# Mutations in an antibody Fv against a CENP-V/GFA domain-containing protein

The target was a CENP-V/GFA domain-containing protein from Alphaproteobacteria: MKGSCACGQVQVETRGEPYRVGVCHCMTCRKAHGAPFNFYAVFPPEAVTVSGEVIAFASTEKVRRFSCRNCGAPIYSTYFREDEFYVHPGSFDEIGAFTPTYELWTKRREPWLPAFPTCVSQFPESRQKWTRREPE

The starting Fv, numbered sequentially along each chain, was: VH: QVQLVQSGAEVKKPGASVKVSCKASGYYFLSYDLNWVRQAPRQGLEWMGMIIPGNGKTRYAQKFKDRVTMTRDTSTSTVYMELSSLRSEDTAVYYCARVDVQTPIYAAAYWGQGTLVTVSS VL: DIVMTQTPLSLSVTPGQPASISCRSSESLETERGINSLYWYLHKPGQPPQLLIYLAKRRVSGVPDRFSGSGSGTDFTLKISRVEAEDVGVYYCMQVSLEADTFGGGTKVEIK

Here is the predicted structure of the unmutated complex.
């Protein structure tokens, strides 16, 4: 799957299937993306290639968020001591390539926003037990 | 090309302080973290601490936390490590190293050339 | 800070033979997500340290596949399936945490 930032200077490419695809409504995600939720797909390190200049933001003590140095578009995040890339499907050229299956922090969901019909798992906050892959 | 160029060798007396610089080039200074690591003669590698240039936050090894200060100057793309109350056992080669936070590696792959600090009476 | 203990202290290997280096931590390096924050470096005299393995088992791009890492919790192993002359040096394990990183004491690998 291929995508880019808004100006095209940062390119992102994924290979194979993601571990999981989700939505997070927490305040940190909302503020980092300027949107009422963050939509993301999670991949192993070997499945993602990023080129071009990005700028880092230490969002929390564990999360680094990366945006295009030129246009500011959010591209991906990395997580301290985890072997996962968090990419944002909004950067990809193909629409409909990724379908979310779970929502985190639903207690922060906008009142007008219904639960996503494809999200069979919903969590008021973070999930209590981490999972690599979501059940189908 | 990524480069980390450190200041030159220093000779200090016990009780003094030393400030080693590490000038970064070839990448965007605020997009990576930096570690300081030392190696005393006939000893292994020893992590001293790290700094996040984007916000200036630091973490220090417990052994050094009362004697070390790490700072950065964003206008010159330079980080500094200052070690005070020097002892003879602080004689070592001091390295700065760039931590790759842009991938899930979160470990240092690019290192400076090293700075020899000799503490002798 | 977490103490890292390596064994053996030195290892003399016939070229082409396997080598195995052990690293033990004073507390578990495993996160609640099952990820182990353990790293392996090779330090050759006159060169900066070279990262070989990250997160216990993942090989850095460009590192030969004769290097492999394994283990979890408090016990970790670096294996070299066939030692070559270029593999000579001191190998270090290192743990990474939100408080401080710590290196093991090192294992010197030599060719007989």
């Amino acid at each position: 799957m291929k995508g880019s930032c808004a100006c095209g200077q940062v390119q992102v490419e994924t290979r194979g299937e993601p571990y999981r695809v989700g939505v997070c409504h927490c305040m940190t995600c909302r503020k980092a993306h300027g949107a009422p939720f963050n939509f993301y797909a999670v991949f192993p390190p070997e499945a993602v290639t990023v080129s071009g200049e990005v700028i880092a933001f230490a969002s929390t003590e564990k999360v680094r968020r990366f945006s295009c140095r030129n246009c500011g578009a959010p591209i991906y995040s990395t997580y301290f001591r985890e072997d996962e890339f968090y990419v944002h499907p909004g950067s990809f050229d193909e629409i409909g390539a990724f379908t979310p299956t779970y929502e985190l922090w639903t207690k922060r969901r906008e009142p007008w926003l219904p639960a996503f019909p494809t999200c069979v798992s919903q969590f008021p906050e973070s999930r209590q037990k981490w999972t690599r892959r979501e059940p189908e | 090309q990524v480069q980390l160029v450190q200041s030159g060798a220093e000779v200090k007396k016990p009780g003094a302080s030393v400030k080693v610089s590490c000038k970064a080039s070839g990448y965007y200074f605020l997009s990576y973290d930096l570690n300081w690591v030392r190696q005393a003669p006939r000893q292994g590698l020893e992590w001293m601490g790290m700094i996040i240039p984007g916000n200036g936050k630091t973490r220090y090894a417990q052994k050094f936390k009362d004697r070390v200060t790490m700072t950065r100057d964003t206008s010159t793309s330079t980080v500094y490590m200052e070690l005070s109350s020097l002892r003879s056992e602080d004689t070592a080669v001091y390295y700065c190293a760039r931590v790759d936070v842009q991938t899930p590696i979160y470990a240092a792959a690019y290192w400076g050339q090293g700075t020899l600090v000799t503490v002798s009476s | 800070d977490i103490v890292m203990t390596q064994t053996p202290l030195s290892l003399s290997v016939t070229p082409g033979q396997p080598a195995s280096i052990s690293c033990r931590s004073s507390e578990s390096l495993e996160t609640e997500r099952g990820i182990n924050s353990l790293y392996w470096y090779l330090h050759k005299p006159g060169q900066p340290p070279q990262l070989l393995i990250y997160l216990a088992k993942r090989r850095v791009s460009g590192v030969p596949d004769r290097f492999s890492g394994s283990g979890s919790g408090t016990d970790f192993t670096l294996k070299i399936s066939r030692v070559e002359a270029e593999d000579v040096g001191v190998y270090y394990c290192m743990q990474v945490s939100l408080e401080a990183d710590t290196f093991g004491g090192g294992t010197k690998v030599e060719i007989k």

All structures and binding effects were model predictions, and experiments might show otherwise.

## Around target Arg64, Phe80 and Arg81

The first mutant was heavy D33G/light L29N. Heavy Asp33 had formed a salt bridge with target Arg64, and light Leu29 had grazed target Arg81. The change was predicted to be affinity-neutral and was not kept. The bridge disappeared, while light Asn29 packed against target Arg81 and hydrogen-bonded to it through its own backbone, perhaps compensating.

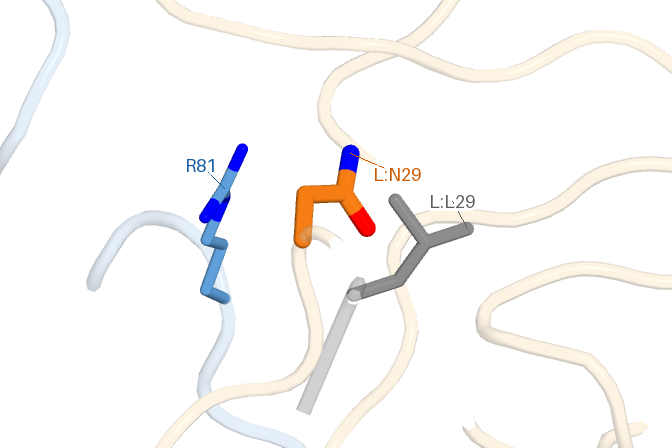
Light L29N beside target Arg81, with the old side chain gray, the new one orange and the target blue. Throughout, dashed lines are the polar contacts of just the one model drawn; the discussion ignores those that don't recur across predictions.

Heavy D33S/light S37K replaced the same aspartate and a serine resting against target Arg81. Predicted affinity stood far below that of the starting design. No reliable pose emerged, but lysine may have been too long and too positive beside that arginine.

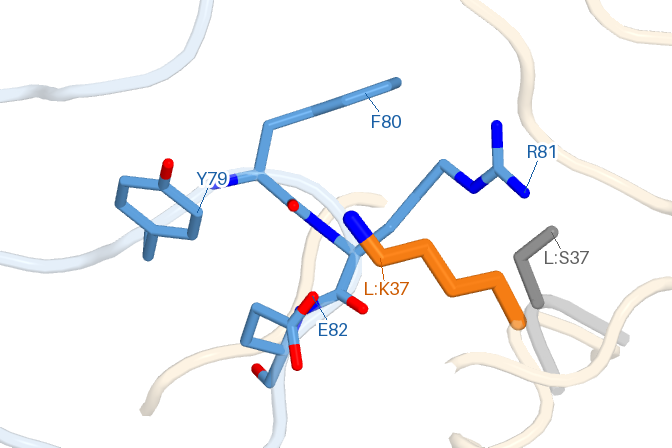
Light S37K, laid onto the earlier pose, with target Tyr79 to Glu82.

Heavy D33S/I52W again removed the bridging aspartate, along with an isoleucine that had brushed target Arg64. Modelled binding persisted essentially unchanged. Heavy Ser33 made no lasting contact, and heavy Trp52 lay against target Ala58. The bridge thus seemed dispensable, pointing to light S37K as the likelier cause of the preceding loss.

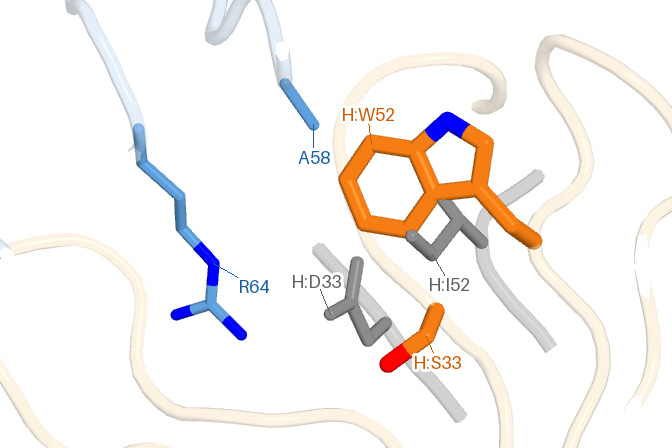
Heavy D33S/I52W with target Ala58 and Arg64.

In heavy R59L/light S97P, both original residues had lightly touched target Phe80, and the serine also target Arg81. Modelling suggested that the binder lost much of its affinity. The complex could not be placed confidently, and such faint contacts did not explain the loss, although proline may have distorted CDR-L3.

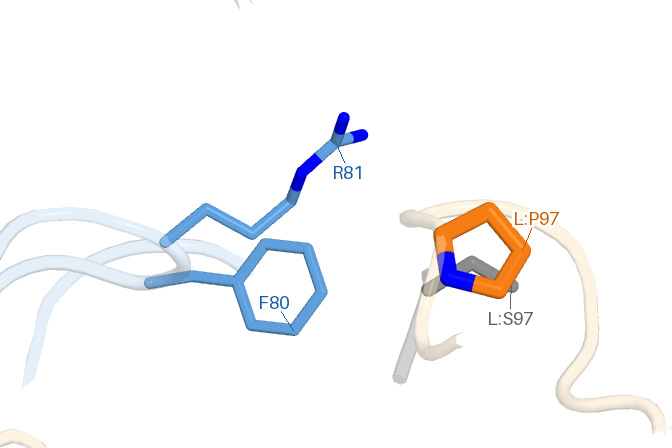
Light S97P with target Phe80 and Arg81.

## Around target Val54 and Thr78 to Asp83

Heavy Q102I/light R58Y altered a glutamine that had packed against target Val54 and Phe66, and an arginine salt-bridged to target Glu46 and Asp83. The pair did not appreciably alter the predicted association. Heavy Ile102 preserved the packing and a backbone hydrogen bond to target Tyr76, while light Tyr58 hydrogen-bonded to target Asp83, possibly offsetting the lost bridges.

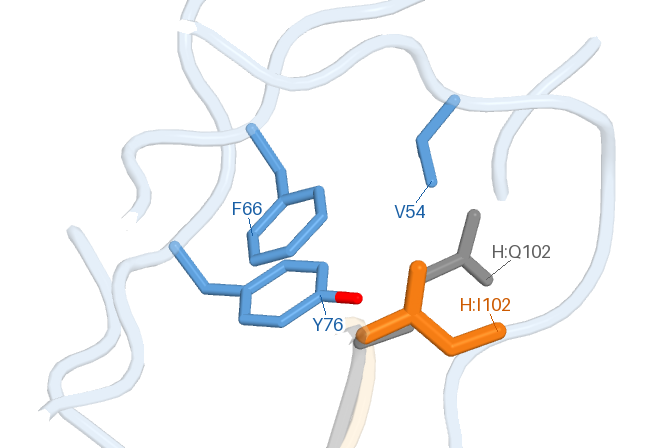
Heavy Q102I with target Val54, Phe66 and Tyr76.

Heavy R59H/light T31W exchanged the arginine near target Phe80 and a threonine lying against target Arg81. Computed binding dropped steeply, and no dependable pose was found. Tryptophan may have crowded the target loop, or heavy Arg59 may have mattered more than its contacts implied.

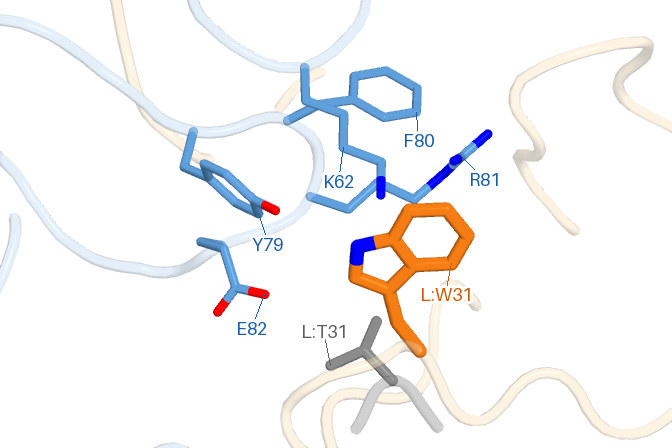
Light T31W with target Lys62 and Tyr79 to Glu82.

Light T31R/L55Y changed residues that had packed against target Arg81 and Asp83, respectively. It was modelled as roughly affinity-neutral. Light Arg31 formed a salt bridge with target Glu82 but approached target Lys62 and Arg81, so attraction and repulsion may have cancelled. Light Tyr55 touched target Arg81 and Asp83.

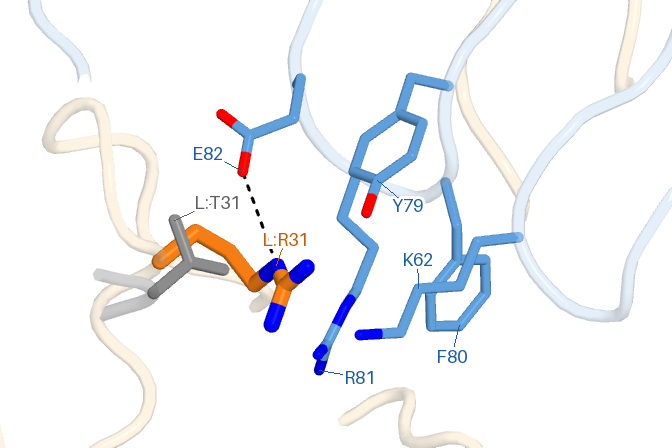
Light T31R with target Lys62 and Tyr79 to Glu82.

In heavy S31I/light S37D, the heavy serine had hydrogen-bonded to the backbone of target Val54, and the light serine had touched target Arg81. Expected affinity stood far below that of the starting design, with no trustworthy pose. Both charges at light position 37 had now accompanied large losses, suggesting limited room, though losing the heavy serine's hydroxyl could also have contributed.

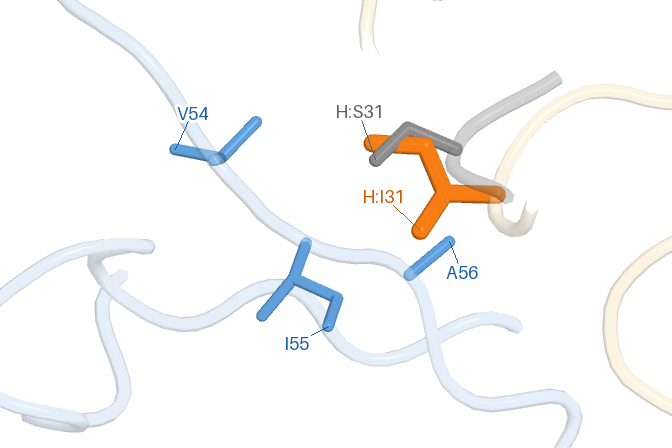
Heavy S31I, laid onto the earlier pose, with target Val54, Ile55 and Ala56.

Heavy D33F/Y106E removed the bridge to target Arg64 and a tyrosine that had contacted target Arg64, Tyr79 and Phe80 and hydrogen-bonded to target Thr78. Predicted binding remained about the same, leaving the start as the best design so far. Heavy Glu106 found no steady partner, but the pose shifted, with heavy Phe33 against target Ala58 and heavy Ile52 against target Glu61. This rearrangement may have made up for the tyrosine.

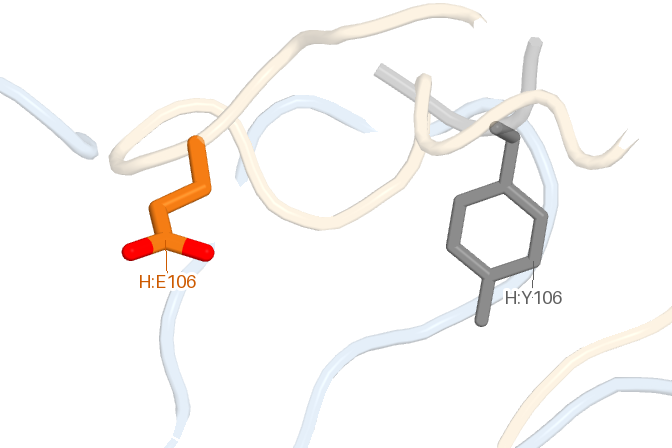
Heavy Y106E, with the old binder laid onto the new pose.

## CDR-H3 and the light-chain loops

In heavy L30R/Q102E, the leucine had skimmed target Ala56, and the glutamine had contacted target Val54, Phe66 and Tyr76. Modelling suggested that the binder gained affinity, and this mutant became the best design so far. Heavy Arg30 had no stable contact, and heavy Glu102 stayed against target Phe66. Heavy Ser31 traded its hydrogen bond for packing against target Ala56, and heavy Pro104 reached target Thr78. These shifts did not clearly explain the gain, and neither mutation could be credited alone.

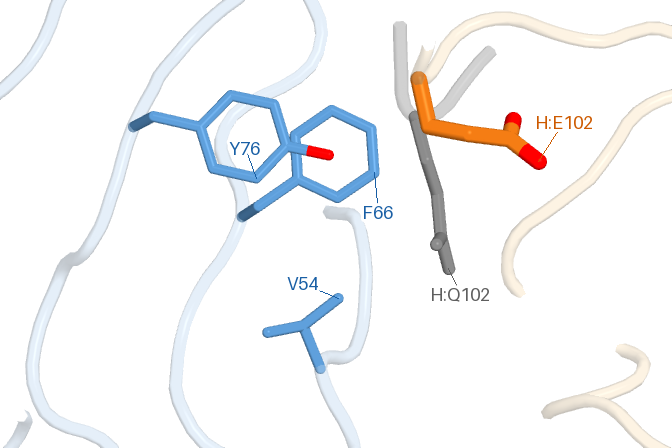
Heavy Q102E with target Val54, Phe66 and Tyr76.

On this background, heavy Y106R/light R33L replaced the tyrosine spanning target Arg64 and Thr78 to Phe80, and an arginine that had touched target Trp130 and bridged to target Glu82. The mutations greatly weakened the predicted association, and the pose was uncertain. Repulsion from target Arg64 and loss of the bridge were both plausible causes.

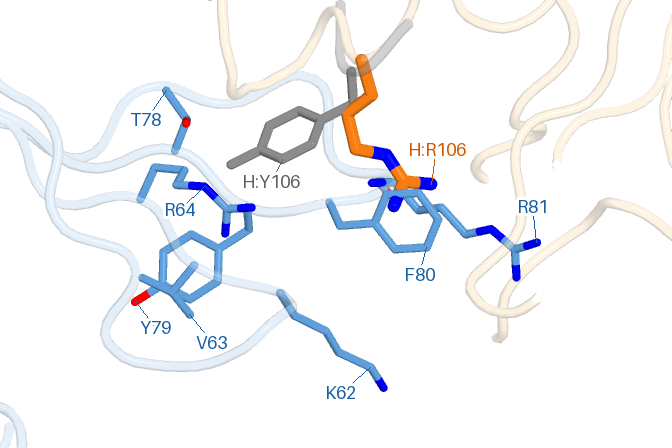
Heavy Y106R, laid onto the earlier pose, with target Lys62 to Arg64 and Thr78 to Arg81.

Light I35A/R58Y shortened an isoleucine lying against target Arg81 and replaced the arginine paired with target Glu46 and Asp83. Computed binding rose, and both mutations were carried forward. Light Ala35 only grazed the target, light Tyr58 hydrogen-bonded to target Asp83, and light Thr31 gained a hydrogen bond to target Glu82. Since R58Y had appeared in a neutral mutant, the smaller alanine may have helped by letting CDR-L1 settle, although it was not tested alone.

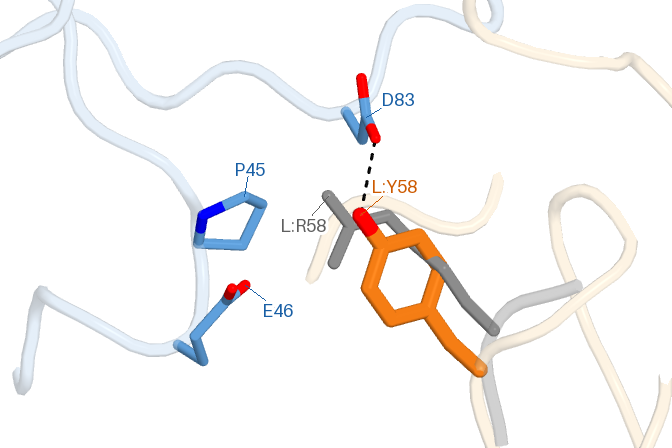
Light R58Y with target Pro45, Glu46 and Asp83.

Light A35D/S97W enlarged residues with only marginal contacts, the alanine near target Arg81 to Asp83 and Arg132, and the serine near target Phe80 and Arg81. The change was predicted to be strongly affinity-reducing and gave no reliable pose. Aspartate may have been repelled by target Glu82 and Asp83, or tryptophan may not have fitted.

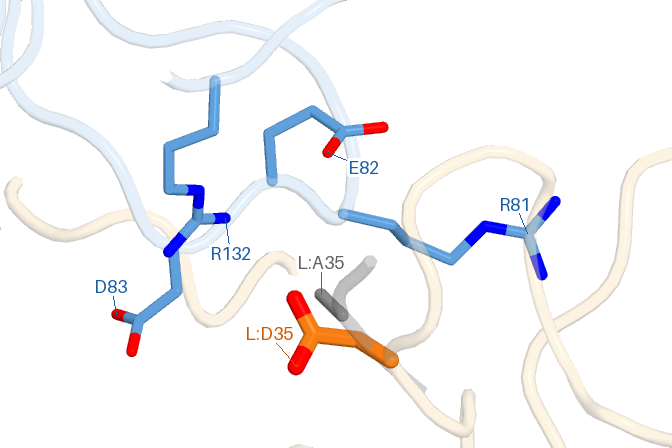
Light A35D with target Arg81, Glu82, Asp83 and Arg132.

Heavy L34M/light Y58R changed a leucine without steady target contact and reverted the tyrosine bonded to target Asp83. Predicted affinity stood above that of the best design so far, which this mutant replaced. Light Arg58 regained its bridges to target Glu46 and Asp83, plausibly suiting that acidic patch. Heavy Met34 made no lasting contact, but an indirect contribution could not be excluded.

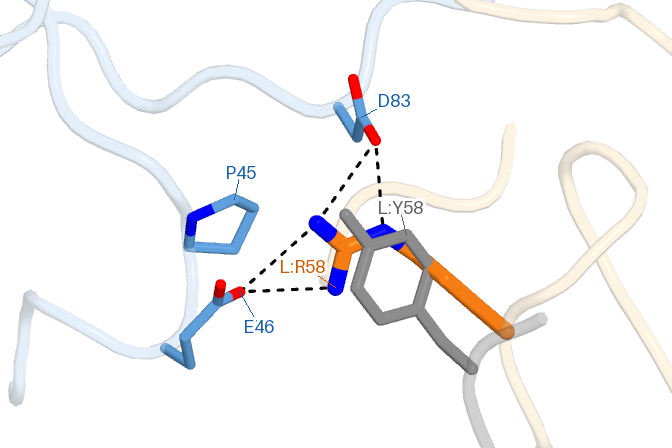
Light Y58R with target Pro45, Glu46 and Asp83.

In heavy E102F/Y106G, the glutamate had contacted target Phe66 and Tyr76, and the tyrosine had covered target Arg64 and Thr78 to Arg81. Modelled binding deteriorated. Heavy Phe102 moved onto target Thr78, Phe80 and Arg81, heavy Gly106 had no steady partner, and heavy Val101 lost its hold on target Arg64 and Thr78. The new ring apparently replaced the tyrosine only in part.

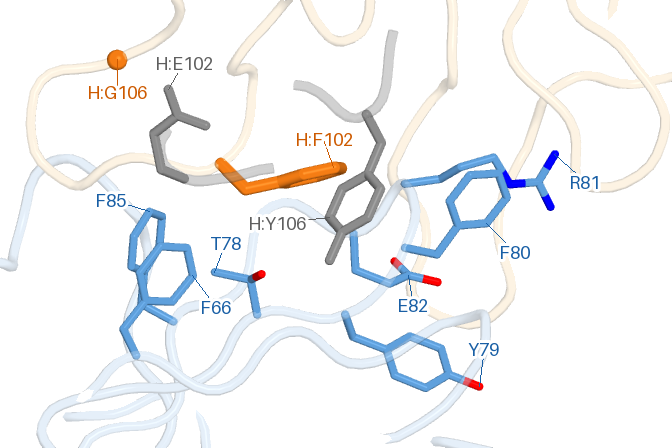
Heavy E102F/Y106G with target Phe66, Thr78 to Glu82 and Phe85.

## CDR-H1, CDR-H2 and CDR-L1

Heavy Y28L/S31H altered a tyrosine resting on target Ile55 and a serine hydrogen-bonded to the backbone of target Ala56. Modelling suggested that the binder lost affinity. Heavy Leu28 still touched target Ile55, while heavy His31 packed against target Ala56 and Phe57 and hydrogen-bonded to target Ala58 and Arg64. These contacts did not account for the decline.

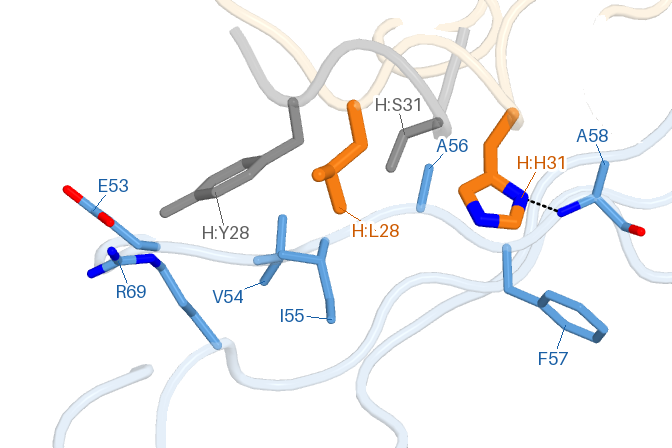
Heavy Y28L/S31H with target Glu53 to Ala58 and Arg69.

Heavy R59V/light T31Q replaced an arginine by then lacking steady target contact and a threonine engaging target Arg81 and Glu82. The pair greatly weakened the predicted association. Heavy Val59 found no partner, light Gln31 hydrogen-bonded to target Arg81 instead of Glu82, and light Ser37 lost its bond to target Arg81. This rewiring may have been costly, but every mutant lacking heavy Arg59 had fared far worse, hinting at a structural or electrostatic role for it.

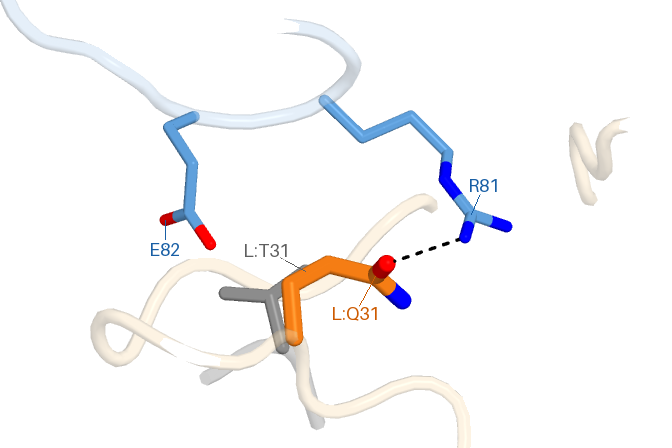
Light T31Q with target Arg81 and Glu82.

## The interface as a whole

The best design overall carried heavy L30R/L34M/Q102E and light I35A, and was predicted to bind far better than the start: VH: QVQLVQSGAEVKKPGASVKVSCKASGYYFRSYDMNWVRQAPRQGLEWMGMIIPGNGKTRYAQKFKDRVTMTRDTSTSTVYMELSSLRSEDTAVYYCARVDVETPIYAAAYWGQGTLVTVSS VL: DIVMTQTPLSLSVTPGQPASISCRSSESLETERGANSLYWYLHKPGQPPQLLIYLAKRRVSGVPDRFSGSGSGTDFTLKISRVEAEDVGVYYCMQVSLEADTFGGGTKVEIK

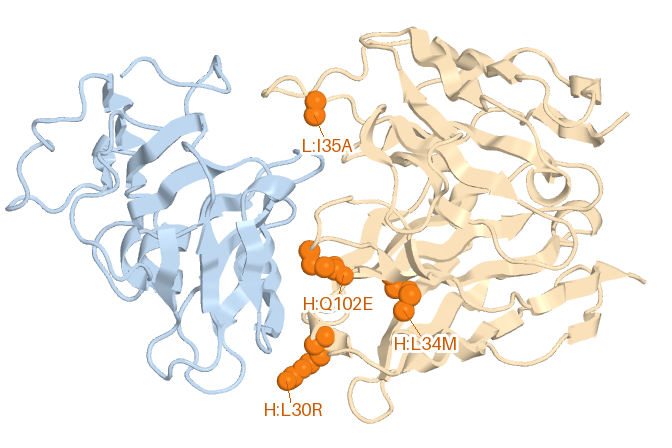
The final complex, with the target pale blue, the binder pale orange and side chains that differ from the start as orange spheres.

In the heavy chain, the predictions favored nonpolar and aromatic packing from CDR-H3: Val101 against target Arg64, Pro104 against target Pro45, Thr78 and Phe85, and Tyr106 along target Thr78 to Arg81. Replacing that tyrosine was tolerated only when the pose shifted. Heavy Glu102 lay against target Phe66, while aromatic heavy Tyr28 and small, polar heavy Ser31 met target Ile55 and Ala56. The salt bridge from heavy Asp33 appeared optional.

In the light chain, they favored small side chains around target Arg81 and Glu82, namely Thr31, Ala35, Ser37 and Ser97. Light Arg33 lay along target Glu82 and Trp130, nonpolar light Val96 and Leu98 covered target Phe80, and light position 58 offered target Asp83 a hydrogen-bond donor, arginine in the best design. Although paired mutations left individual causes uncertain, the predictions argued against charge at light position 37, aspartate at light 35, tryptophan at light 31, proline or tryptophan at light 97, and replacing light Arg33 or heavy Arg59.